User: The target is the Alg14-like oligosaccharide biosynthesis protein from Desulfacinum.

Target sequence: MERHKGRRKRLLVTLAGGGFFWETVALLSQFDKRFCYHYLTTRPLPRSLEQLGIPKGTEHRVTSLTRLGRSLKRQAGEDLLRSLWEVGRVMRRVDPDVVITVGSSLAVPLCLWARLMGRETIFVESITRVTVPSRTGRILDFFRLCDGLYVQWPESTGMYRNALYGGNVL

Starting minibinder: MSLAEEFEKEAKEDIKEYYDENISDEEAEKIFKLYKERAKKMDPELFKKAKKNLAEKLKKKYGLDGDDE

Structure prediction before any mutation:
């Protein structure tokens, strides 16, 4: 897909379920509407994008990783592989300039694909991470899989090799 | 319902499922309470300012302030 004179960057933003969804909505309420928005969703939206107060954009549905249990079973591996394939399909279709994820473990396959495509990635740890980094955050930080790793509490920055305090979304 | 209220409705379950694979309901509640306590101590104006930092960074970095005519 060809870009217009670089006036509008394409943002792919994950709208995962649970609390991550609402954190993402809160984050996006401050974003400039002139970007070209694409949303990677894991559930039907509870309201329209307009009613949520976030920029208009195109939805791309995938299977959520957030339902993987505490199991070491083969089922968990199969869900991860499915997510890698589904995320890859979305990444190719959208060809985003920037990928943004709040909290969701989908950040791992997104960042892997984005790195292969040479695109910028931003991960924001959930506001619930008041004591320890998420497993996702640890992976992204250790392997340097994202270009910006943000935390929502100033007390949390020291828990990572390369994290920035970016404020609280709520 | 506010965004914070919507978030908090889901947050206890998120903590239980994703914070640590071995976390108990009791531990999840303690973490949720710690989140609430930290949120109460936060300066509301610094909170609002910090919230915009990522949005402004992206706007600046990706050229919406660097107009073409």

Model: Every structure and outcome here is a computed prediction, with no laboratory measurement behind it.

User: Is p.Leu34Glu in the binder predicted to strengthen binding?

Model: Yes, predicted binding strengthens. In the binder's second helix, Leu34 only rests against target Val130. Glutamate keeps that contact and hydrogen-bonds to target Thr131, which probably helps, although the whole pose also shifts. This mutant becomes the template, the best design so far.

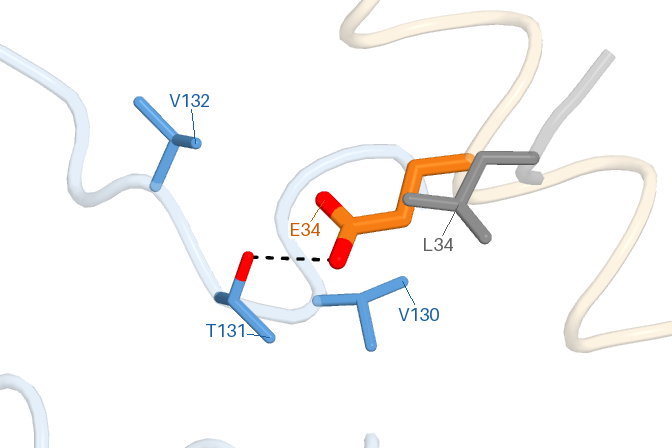
p.Leu34Glu beside target Val130, Thr131 and Val132, with the old side chain gray, the new orange and target residues blue. These views use one predicted model apiece and draw its polar contacts as dashes; the text goes by what most predictions agree on, which may be fewer bonds.

User: True or false: adding p.Glu6Leu, p.Glu21Trp and p.Leu64Trp gives weaker predicted binding than the template.

Model: False; it is roughly equal, so the template stays. Leu6 keeps its contact with target Trp22 but loses a salt bridge to Arg47. Both tryptophans sit in loops: Trp21 hardly reaches the target, and Trp64 trades target Leu11 and Phe35 for Arg34.

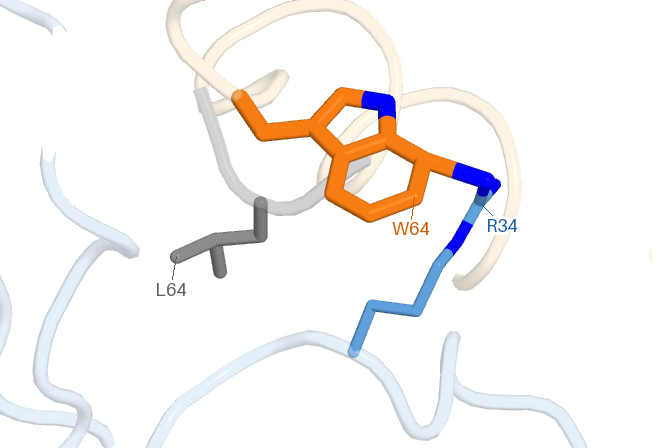
p.Leu64Trp near target Arg34, with the old binder overlaid on the new pose.

User: Is the mutant with p.Glu10Phe, p.Lys16Ala and p.Tyr18Gln predicted to be better, worse or the same?

Model: Worse. Phe10, in the first helix, cannot keep glutamate's salt bridge to target Arg43. In the following loop, Gln18 gives up tyrosine's packing against target Leu65, Thr66 and Arg70. Either loss could matter, while position 16 has no stable contact before or after.

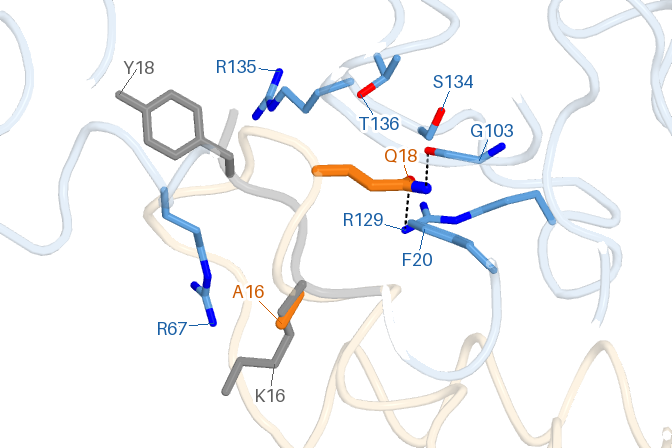
p.Tyr18Gln and p.Lys16Ala with target Arg67, Arg129, Ser134 and Arg135, the old binder overlaid on the new pose.

User: Does p.Leu3Ile strengthen binding in the prediction?

Model: No, predicted binding stays about the same, and leucine is kept. Both side chains lie against target Trp22 and Ala26, so this patch seems to accept either branching pattern.

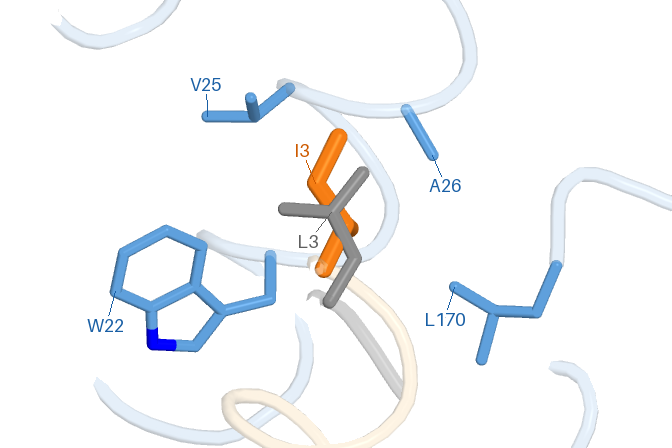
p.Leu3Ile beside target Trp22, Val25, Ala26 and Leu170.

User: True or false: p.Tyr19Phe, p.Glu21Asp and p.Ala50Gly together weaken predicted binding.

Model: False; the mutant is predicted to bind more tightly and becomes the template. Phe19 occupies tyrosine's site among target Ser105, Val108, Arg135, Thr136 and Ile139, and also reaches Leu80. Dropping the hydroxyl may suit these partly hydrophobic surroundings. Asp21 lets go of target Arg70, and Gly50 keeps a backbone hydrogen bond to target Asn168. This mutant alone cannot show which substitution helps.

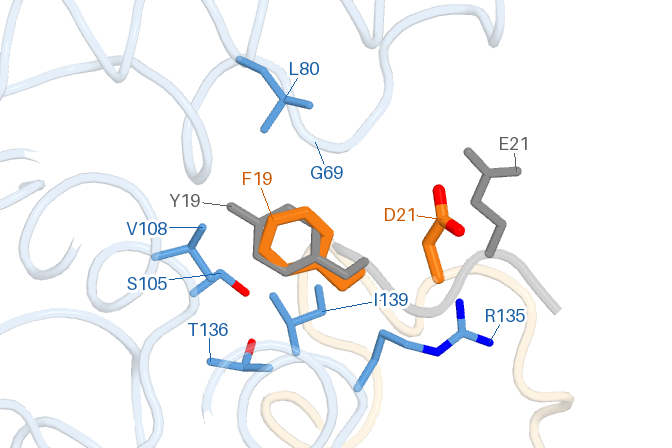
p.Tyr19Phe and p.Glu21Asp with target Leu80, Val108, Arg135 and Ile139.

User: How are p.Phe7His, p.Tyr18Glu and p.Tyr62Ala together expected to bind: better, worse or the same?

Model: Worse. His7 gains a hydrogen bond to target Glu23 but loses phenylalanine's packing on Ile127 and Thr128. Glu18 abandons target Leu65, Asp79 and Leu80 for a salt bridge with Arg129. Ala62 leaves target Glu120 and Ile122, keeps Val98 and meets Phe35. The new polar contacts apparently fail to make up for the lost packing.

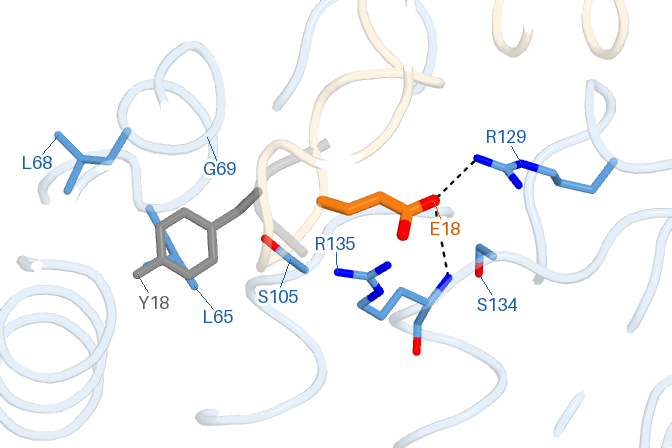
p.Tyr18Glu with target Leu65, Arg129 and Arg135.

User: Do p.Lys51Arg, p.Leu54Met and p.Tyr62Ala strengthen predicted binding?

Model: Yes, they do, making this the new template. All lie in the binder's third helix. Arg51 adds contacts with target Ala26 and Gln30 and a hydrogen bond to the Val169 backbone. Flexible Met54 keeps target Leu27 and extends to Val124, Tyr150, Gln152 and Val169, plausibly filling the site better. Ala62 again touches target Phe35 and Val98. It appears in both a weaker and a stronger mutant, so its own effect is unresolved.

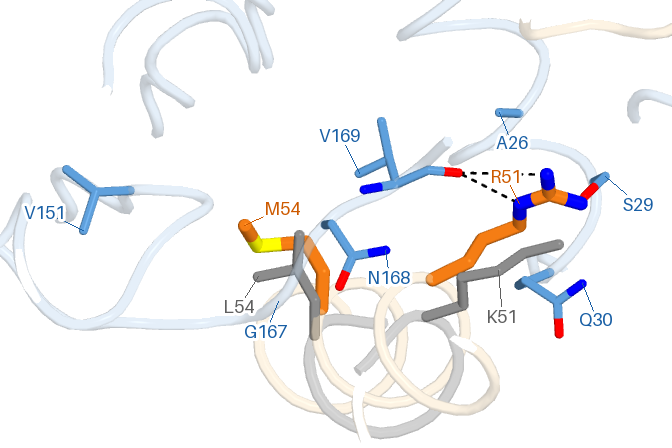
p.Leu54Met and p.Lys51Arg with target Ala26, Gln30, Gly167 and Val169.

User: True or false: the mutant with p.Glu13Val, p.Ile23Val and p.Arg38Lys is predicted to bind less tightly.

Model: True, predicted binding is weaker. Positions 13 and 23 have little or no target contact either way. Lys38 keeps arginine's salt bridge to target Glu155 and its packing on Val130 and Trp153. Some third-helix contacts disappear, but the local changes do not clearly explain the decline.

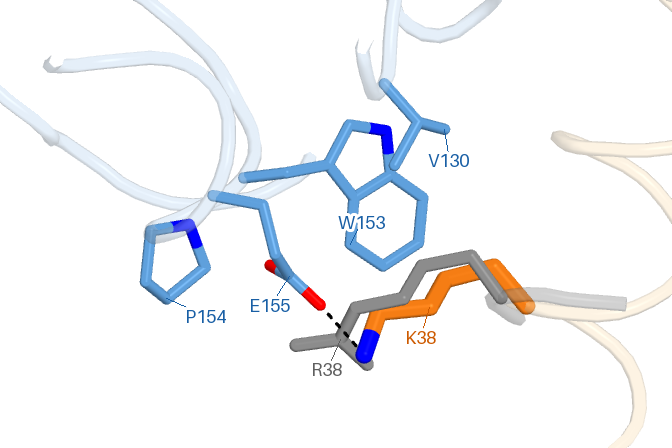
p.Arg38Lys beside target Val130, Trp153 and Glu155.

User: Is p.Asp20Gly better, worse or the same for predicted binding?

Model: Far worse. The binder's Asp20 forms a salt bridge with target Arg129 and hydrogen-bonds to the Arg135 backbone. Glycine does neither, and neighboring Phe19 loses its hold on target Arg135 and Thr136. Since this substitution comes alone, it strongly suggests that aspartate anchors the loop.

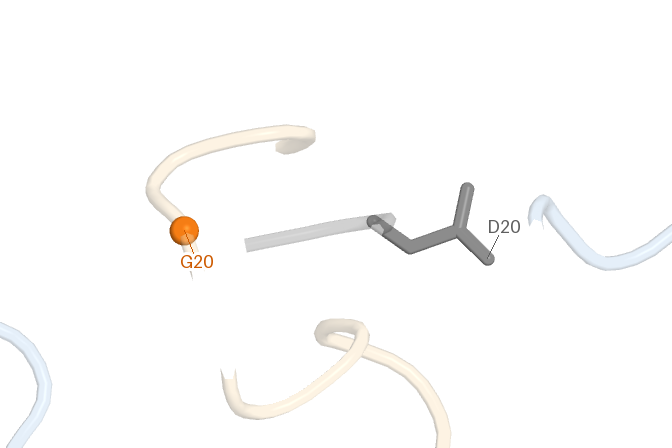
p.Asp20Gly with the old binder overlaid on the new pose and no target residue near enough to draw.

User: Is p.Asp67Ala expected to strengthen binding?

Model: No, predicted binding is about the same, and the template stays. This position in the binder's tail makes no lasting target contact with either side chain.

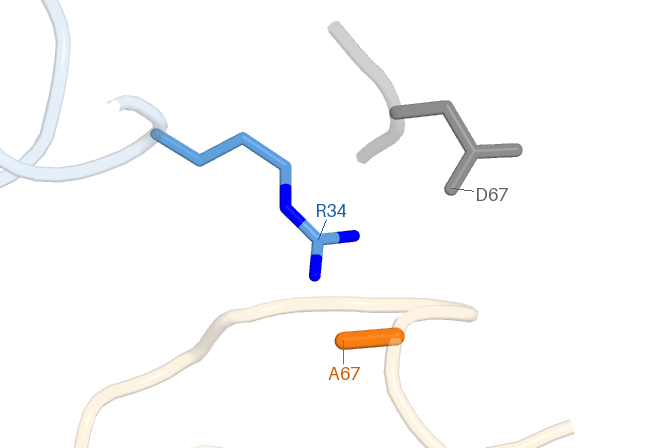
p.Asp67Ala with target Arg34, the old binder overlaid on the new pose.

User: True or false: p.Asp14Trp, p.Ala55Phe and p.Lys61His together reduce predicted binding.

Model: True, and by a large margin. The binder's Asp14 hydrogen-bonds to the backbone of target Gly18, Gly19 and Phe20, at the start of a helix, where a carboxylate typically fits well. Tryptophan loses those bonds. Phe55 touches the same target Gln30 and Phe31 as alanine, while His61 swaps a salt bridge with target Glu120 for hydrogen bonds to Asp147 and Tyr150. Position 14 is a likely cause, though it is not isolated.

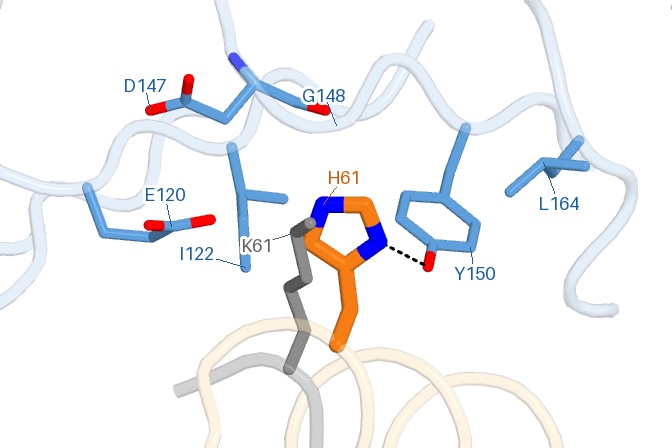
p.Lys61His among target Glu120, Ile122, Asp147 and Tyr150.

User: With p.Asp14Tyr, p.Asp20Tyr and p.Asp68Thr, is predicted binding better, worse or the same?

Model: Far worse. Tyr14 still lies against target Gly18 to Phe20, but without aspartate's hydrogen bonds. Tyr20 packs around target Val108 and Ile139, forfeiting the Arg129 salt bridge. Position 68 offers almost no contact either way. Aromatic bulk seems a poor replacement for the carboxylates at 14 and 20.

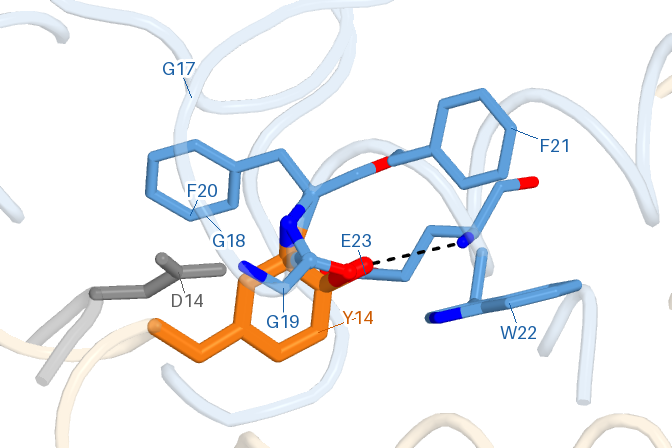
p.Asp14Tyr beside target Gly18, Gly19 and Phe20.

User: Do p.Phe19Ile, p.Asp20Tyr and p.Ile31Tyr strengthen modelled binding?

Model: No, it gets weaker. Ile19 leaves phenylalanine's site and touches only target Leu106. Tyr20 moves to target Leu80, Ser105 and Pro109, while Tyr31 keeps isoleucine's contacts with target Arg129 and Val132. Binder Asp21 picks up the Arg129 salt bridge, perhaps softening its loss at position 20.

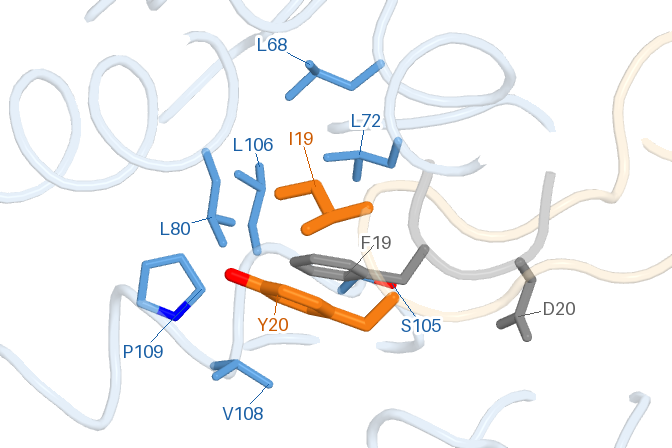
p.Asp20Tyr and p.Phe19Ile with target Leu80, Ser105, Leu106 and Pro109, the old binder overlaid on the new pose.

User: True or false: p.Leu3Gln, p.Glu10Lys and p.Lys61Arg give looser predicted binding than the template.

Model: True. Gln3 keeps target Trp22 but loses Ala26, and Lys10 reverses the charge that pairs with target Arg43. Arg61 preserves the salt bridge to target Glu120 and adds hydrogen bonds to Asp147 and Tyr150, so the first-helix substitutions look the likelier problem.

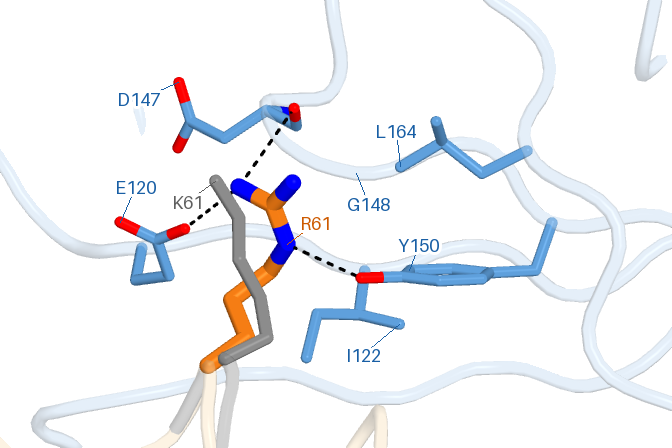
p.Lys61Arg among target Glu120, Asp147 and Tyr150.

User: Is p.Phe19Tyr alone predicted to be better, worse or the same?

Model: Worse. Tyrosine touches the same target residues as phenylalanine, but binder Glu17 loses target Ser105 and binder Tyr18 loses target Leu65. The hydroxyl may unsettle the loop. This reversal supports a role for Phe19 in the earlier gain.

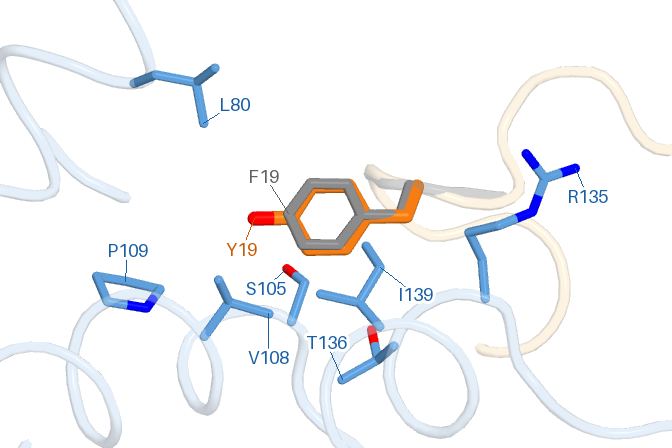
p.Phe19Tyr among target Ser105, Val108, Arg135 and Ile139.

User: Are p.Tyr18Asp, p.Phe19Tyr and p.Lys61Glu together predicted to strengthen binding?

Model: No, predicted binding weakens. Asp18 leaves target Leu65 and Ala76 to pair with Arg129, and Tyr19 retains only target Arg135. Glu61 hydrogen-bonds to target Tyr150 but puts a negative charge beside Glu120, where lysine forms a salt bridge. Any of these could contribute.

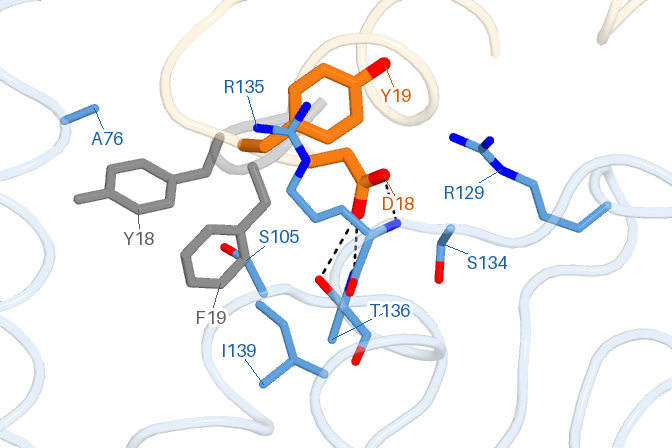
p.Tyr18Asp and p.Phe19Tyr with target Ala76, Arg129, Arg135 and Thr136.

User: True or false: the mutant with p.Glu17Leu, p.Ala62Leu and p.Gly66Trp is expected to bind less tightly.

Model: True, it is predicted to be weaker. Leu17 loses glutamate's hydrogen bonds to target Ser105 and its packing on Phe20, and binder Tyr18 slips off target Leu65. Leu62 adds contacts with target Leu11 and Ile122, while Trp66 merely grazes a basic patch. The disturbed loop probably outweighs the added packing.

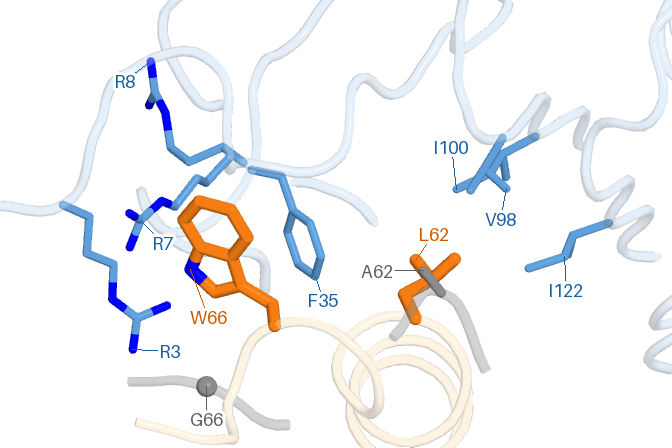
p.Ala62Leu and p.Gly66Trp with target Arg3, Arg7, Phe35, Val98 and Ile122.

User: Which design is best overall?

Model: The template carrying p.Tyr19Phe, p.Glu21Asp, p.Leu34Glu, p.Ala50Gly, p.Lys51Arg, p.Leu54Met and p.Tyr62Ala. Its predicted binding is far better than the starting design's, with a confidently modelled interface.

Final sequence: MSLAEEFEKEAKEDIKEYFDDNISDEEAEKIFKEYKERAKKMDPELFKKGRKNMAEKLKKKAGLDGDDE

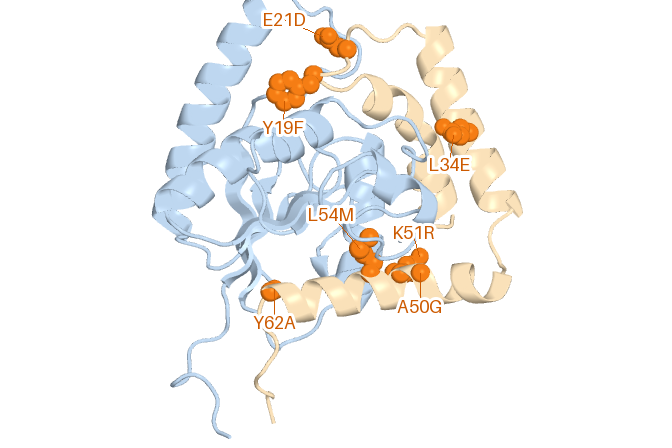
The final complex, with the target pale blue, the binder pale orange and side chains that differ from the start as orange spheres.

User: What does this target want from a binder?

Model: Single substitutions give the clearest evidence. The predictions favor aspartate at binder position 20 against target Arg129 and Arg135, phenylalanine over tyrosine at 19 near target Val108 and Ile139, and glutamate at 34 beside target Thr131. Leucine or isoleucine serves at 3.

Combined substitutions suggest, less firmly, keeping Asp14 on the target's exposed backbone, Glu10 opposite target Arg43, Glu17 at target Ser105, and aromatic rings at 7 and 18. In the third helix, the predictions favor Arg51 together with Met54, and a positive charge at 61 facing target Glu120.

They argue against replacing the anchoring aspartates, shrinking Tyr18 to a small polar residue, or bringing like charges together. Extra bulk in the binder's tail shows no predicted benefit.